# A nanobody against a Geoalkalibacter HPt domain

The target, an HPt domain-containing protein from Geoalkalibacter: MSSNTLPPPVDLTDLIEDLGSQKSVISSLIEQFNIDCPRYVRTLNEAICQKDGAKIEKTAHSMKSLLGIFQALQAYALAEEVEQRGRENKFEGIDALAVELNQEVERVQTYLARF

The starting binder, a nanobody: QVQLVESGGGLVQAGDSLRLSCAASGRTIYVASMAWFRQAPGKEREFVAAINIYSGKTYYADSVRGRFTISKDNAKNTVNLRMNSLKSEDTAIYYCAAKNLGFGRNVGAPAVYNYWGQGTQVTVSS

The site is mostly helical. On the target, L15, L19, V25, L29, L66 and I69 offer nonpolar surface, while D14, E17, D18 and D36 supply negative charge. All three of the binder's CDR loops make contact. Numbering runs sequentially along each chain rather than following an antibody scheme.

All structures and outcomes here are predictions from a model, untested in the laboratory. Each variant is made from, and compared with, the best design so far.

## CDR3 at the leucine patch

The first swap, L101P, replaces a CDR3 leucine that rests against target L15, D18, L19 and L29. The variant ranks higher and becomes the best design so far. Proline keeps only L29, but binder I29 gains target S28 and binder F103 gains target I69, while contacts with target Q22 and Q32 are lost. Its ring may hold the loop in a useful shape, outweighing the reduced packing.

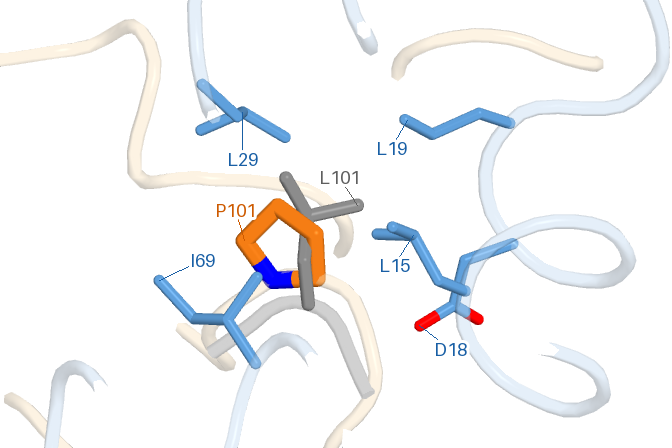
L101P near target L15, D18, L19 and L29, with the old side chain gray, the new one orange and target residues blue. In every panel, a dashed line is a polar contact in that particular model; some don't hold up in repeat predictions, and the text doesn't count them.

## CDR1 and CDR3 around target L29

Y30D puts aspartate in place of a CDR1 tyrosine that lies against target L29, L66 and I69 and hydrogen-bonds to D36. The predicted loss is large. The binder can no longer be placed with confidence, plausibly because a short acid suits neither the nonpolar surface nor the acidic neighbor.

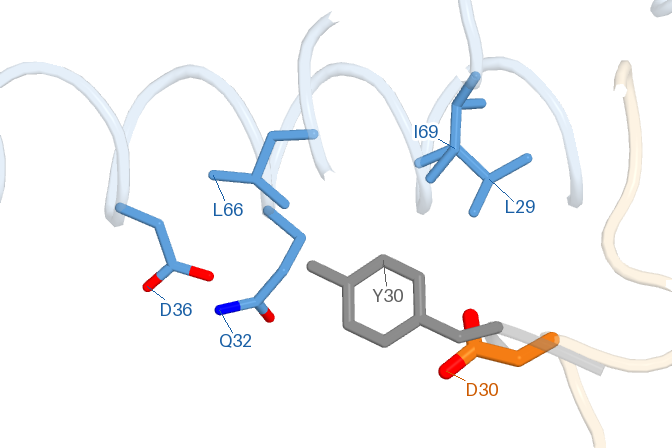
Y30D beside target L29, D36, L66 and I69.

I29Q and G102V come together. Binder I29 touches target S28 and L29, and the backbone of binder G102 hydrogen-bonds to target D18 and Q71. The pair is far inferior by the score and yields no reliable arrangement of the complex. This variant alone cannot show which swap is responsible.

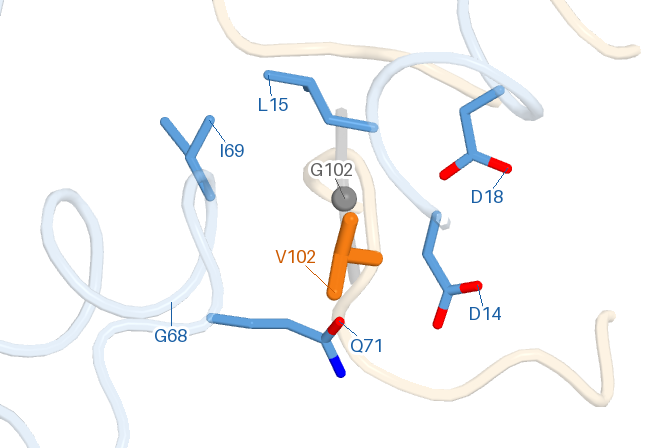
G102V among target D14, L15, D18, G68, I69 and Q71.

I29V trims one carbon from the isoleucine that meets target S28 and L29. It is computed to be unfavorable. Valine keeps both partners and adds target Q32, but packing against target D14, D18 and I69 is lost elsewhere. The shorter side chain may let the binder settle differently.

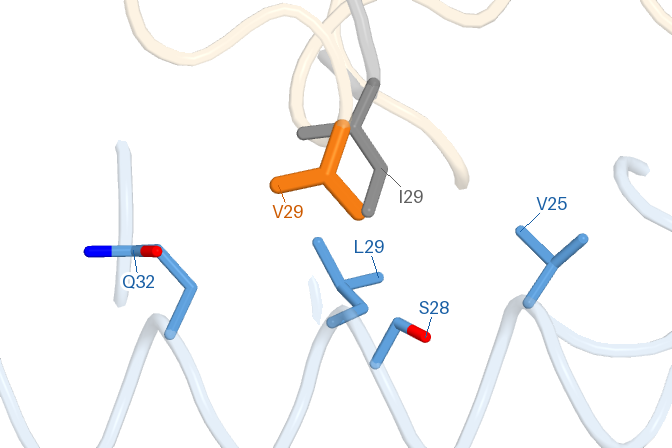
I29V with target V25, S28, L29 and Q32.

The next variant combines S55D, at a CDR2 position with no stable target contact, and P101L, which reverts the proline touching target L29. It ranks lower. Leucine reaches target L15, L19 and L29, binder D55 finds no partner, and binder I29 loses its packing. This agrees with the earlier preference for proline, though the aspartate may contribute.

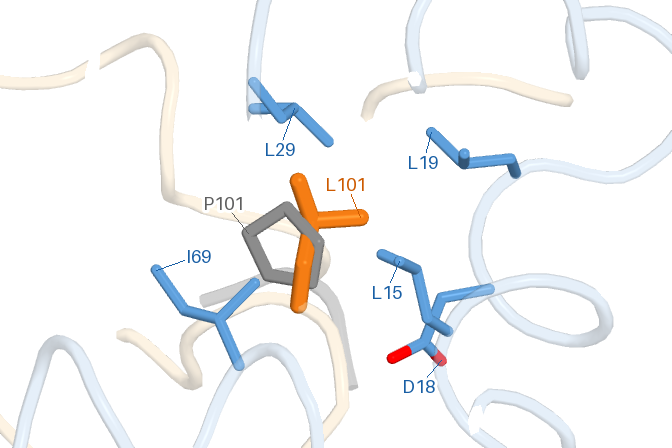
P101L near target L15, D18, L19 and L29.

## CDR2 and CDR3 around target D18

Y54V exchanges the CDR2 tyrosine that covers target L19, Q22 and V25. A large predicted loss follows. Valine reaches only L19, and binder F103 comes away from target S65 and I69. A small branched side chain probably cannot span the surface that the ring covers.

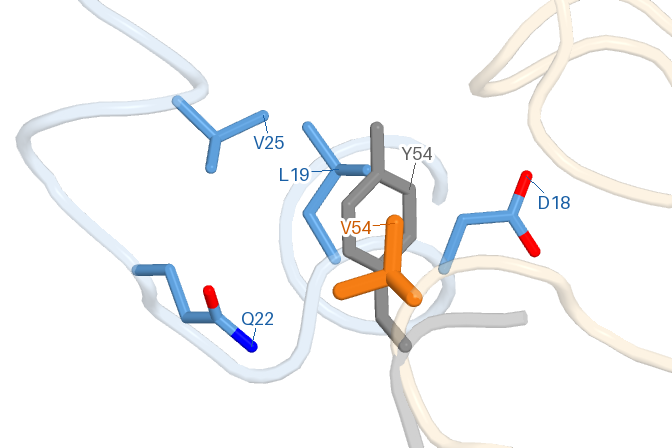
Y54V beside target L19, Q22 and V25.

In CDR3, K99M replaces the lysine that forms a salt bridge with target D18. The variant is inferior by the score. Methionine makes no lasting contact, and binder A32 and F103 also lose packing. Since the two side chains are similar in size, the missing charge is the likely cause.

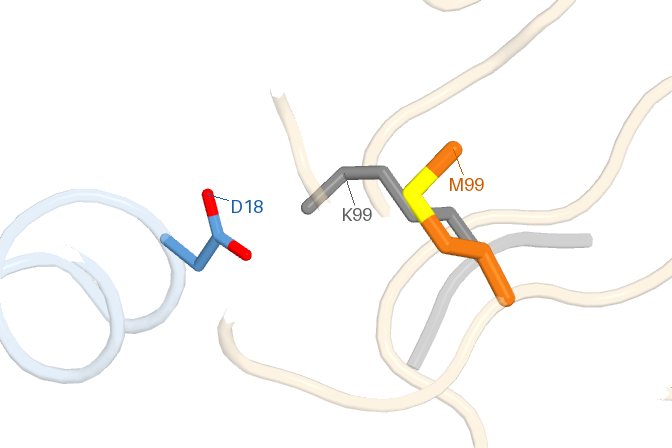
K99M and target D18.

Y54M and N100H change both the tyrosine on target L19, Q22 and V25 and a CDR3 asparagine that only grazes target D18 and I69. Together they rank far lower, with no dependable model of the complex. Losing the ring at binder position 54 would fit the valine result, but the histidine's share cannot be separated.

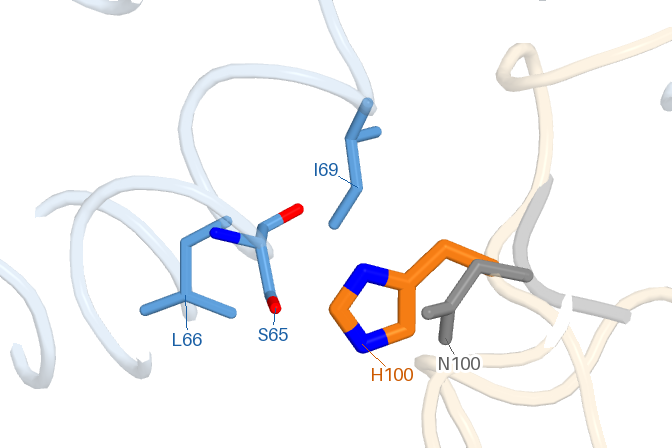
N100H near target S65, L66 and I69.

G102V now comes alone, at the glycine whose backbone bonds to target D18 and Q71. It is computed to be strongly unfavorable. Valine merely brushes target D18 and G68, both backbone bonds disappear, and binder A32, N52 and K99 lose their contacts with D18. The added bulk appears to displace the loop, and could by itself account for the earlier result with I29Q.

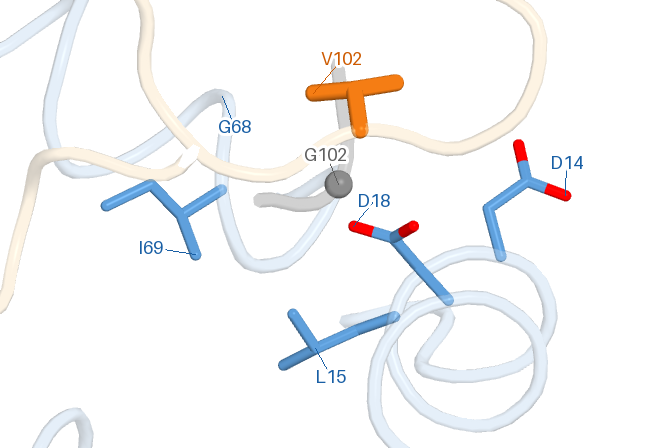
G102V with target D14, L15, D18, G68 and I69.

G102K gives the same backbone-bonded position a long, positively charged side chain. This variant ranks far lower, and its placement on the target is uncertain. Any attraction to the nearby acids seems unable to offset a lack of room.

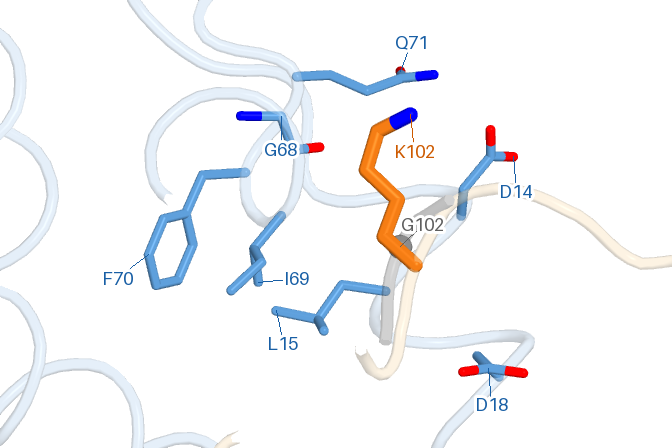
G102K among target D14, D18, G68, I69 and Q71.

G102S adds a small polar side chain to that glycine between target D18 and Q71. The predicted loss is again large. Serine keeps both backbone bonds, touches target D14 and L15, and hydrogen-bonds to the backbone of target G68 and I69. Yet binder A32 and N52 lose target D18, as they do with valine. Even a small side chain may disturb the surrounding fit, or the loop may need glycine's backbone freedom.

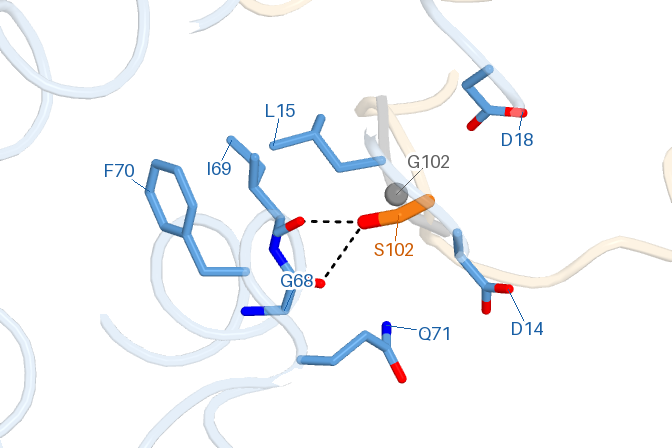
G102S among target D14, L15, D18, G68, I69 and Q71.

N52Y replaces a CDR2 asparagine that hydrogen-bonds to the backbone of target D18. By the score, it is inferior. Tyrosine leans on D18 without making that bond, suggesting that general packing is a poor substitute for a well-placed polar contact.

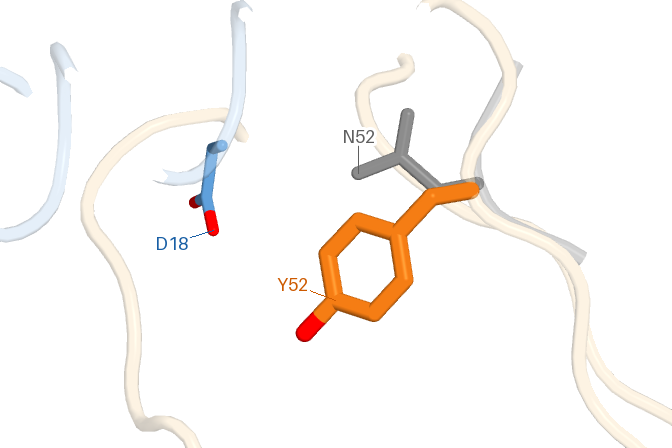
N52Y and target D18.

## CDR3 along target S65 to I69

N100M changes the asparagine that lightly touches target D18 and I69. It brings a large predicted gain and is carried forward alongside L101P. Methionine settles against target S65 and I69, although binder R105 loses its packing with target D14. A longer, flexible, nonpolar chain probably fills space that asparagine leaves open.

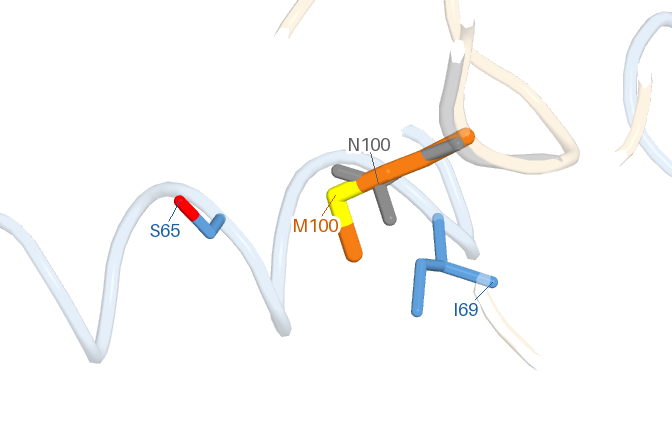
N100M beside target S65 and I69.

V31I alters a CDR1 residue with no persistent target contact, while F103W enlarges the CDR3 ring lying on target S65, G68 and I69. The variant is superior by the score, and both swaps enter the best design so far. Tryptophan keeps target S65 and G68, trades I69 for Y76, and hydrogen-bonds to the S65 backbone. Binder I31 still has no steady partner. The contacts point toward tryptophan, but neither swap is tested alone, so the credit remains open.

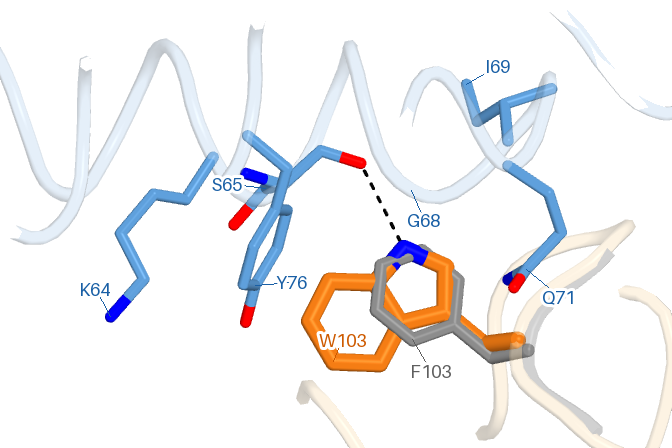
F103W with target S65, G68, I69 and Y76.

## The aspartates of the site

K99D reverses the charge of the lysine paired with target D18. The swap is computed to be strongly unfavorable. The new aspartate has no stable contact, binder A32 loses target D18, and binder Y54 loses target Q22. Repulsion added to a missing salt bridge would explain a heavier cost than that of neutral methionine.

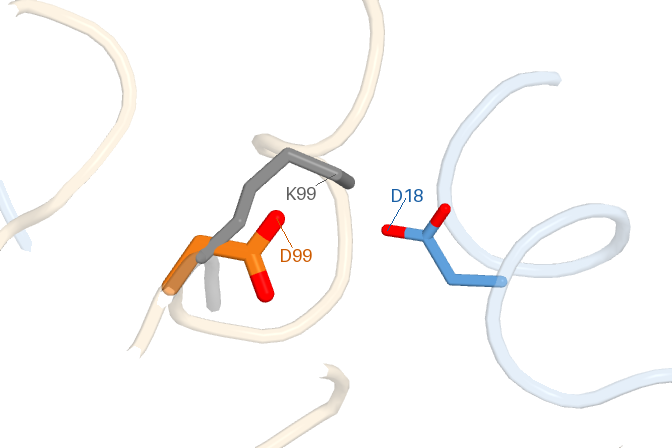
K99D and target D18.

G104I replaces a CDR3 glycine that only skims target D14 and Q71. The variant ranks far lower. Isoleucine presses against target D14 and D18, and binder N52 gains a hydrogen bond to D18, but binder W103 loses target S65 and binder A32 loses target D18. Nonpolar bulk beside two acids may be costly, and may also shift the neighboring tryptophan.

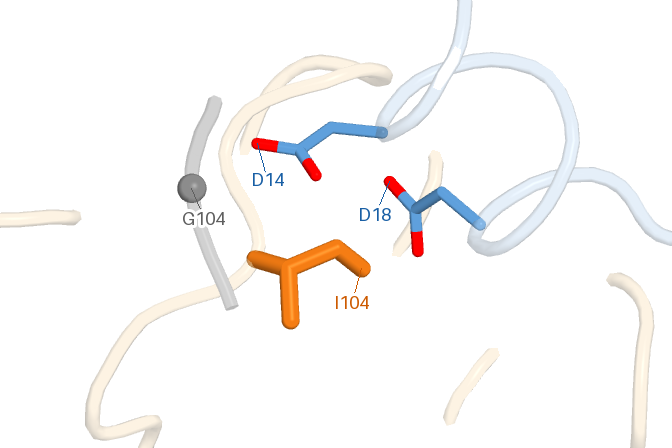
G104I beside target D14 and D18.

R27N replaces a CDR1 arginine that forms a salt bridge with target D36 while sitting near the like charge of target R39. The ranking is essentially unchanged, and arginine stays. Asparagine makes no steady contact, so the lost attraction and the relieved repulsion may roughly cancel.

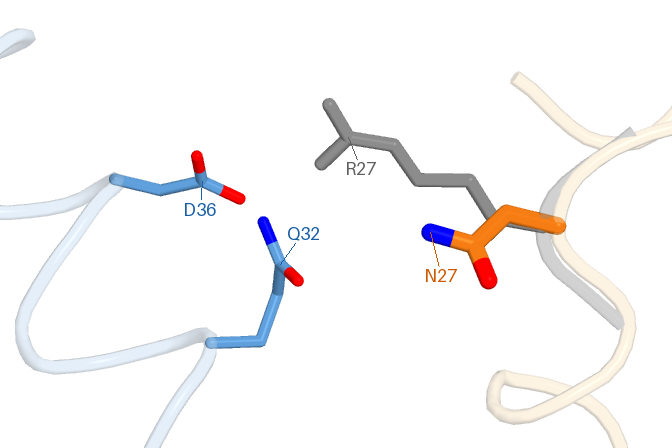
R27N near target Q32 and D36.

## The whole interface

The best design overall carries V31I, N100M, L101P and F103W. It ranks far higher than the start, and its interface is predicted with confidence.

Its sequence: QVQLVESGGGLVQAGDSLRLSCAASGRTIYIASMAWFRQAPGKEREFVAAINIYSGKTYYADSVRGRFTISKDNAKNTVNLRMNSLKSEDTAIYYCAAKMPGWGRNVGAPAVYNYWGQGTQVTVSS

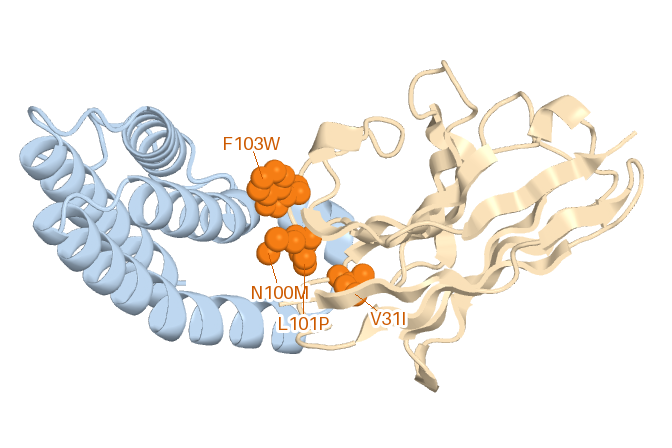
The final complex, with the target pale blue, the binder pale orange and the side chains changed by V31I, N100M, L101P and F103W as orange spheres.

The predictions favor a binder that surrounds target D18 with a positive charge at K99, hydrogen bonds from N52 and the G102 backbone, and packing from A32. Over the target's nonpolar surface, they favor tyrosines at binder positions 30 and 54, isoleucine over valine at 29, and proline over leucine at 101. Target S65 and I69 are best served by a flexible nonpolar chain at binder position 100, where methionine gives the largest predicted gain. An aromatic ring at 103 completes this face, with tryptophan supported only in combination with V31I. Binder R27 appears dispensable despite its salt bridge.

The predictions argue against acids at binder positions 30 and 99, a small side chain at 54, a bulky ring at 52, and the replacement of G102 or G104. At those two glycines they favor leaving the space empty, even when a side chain would add contacts of its own.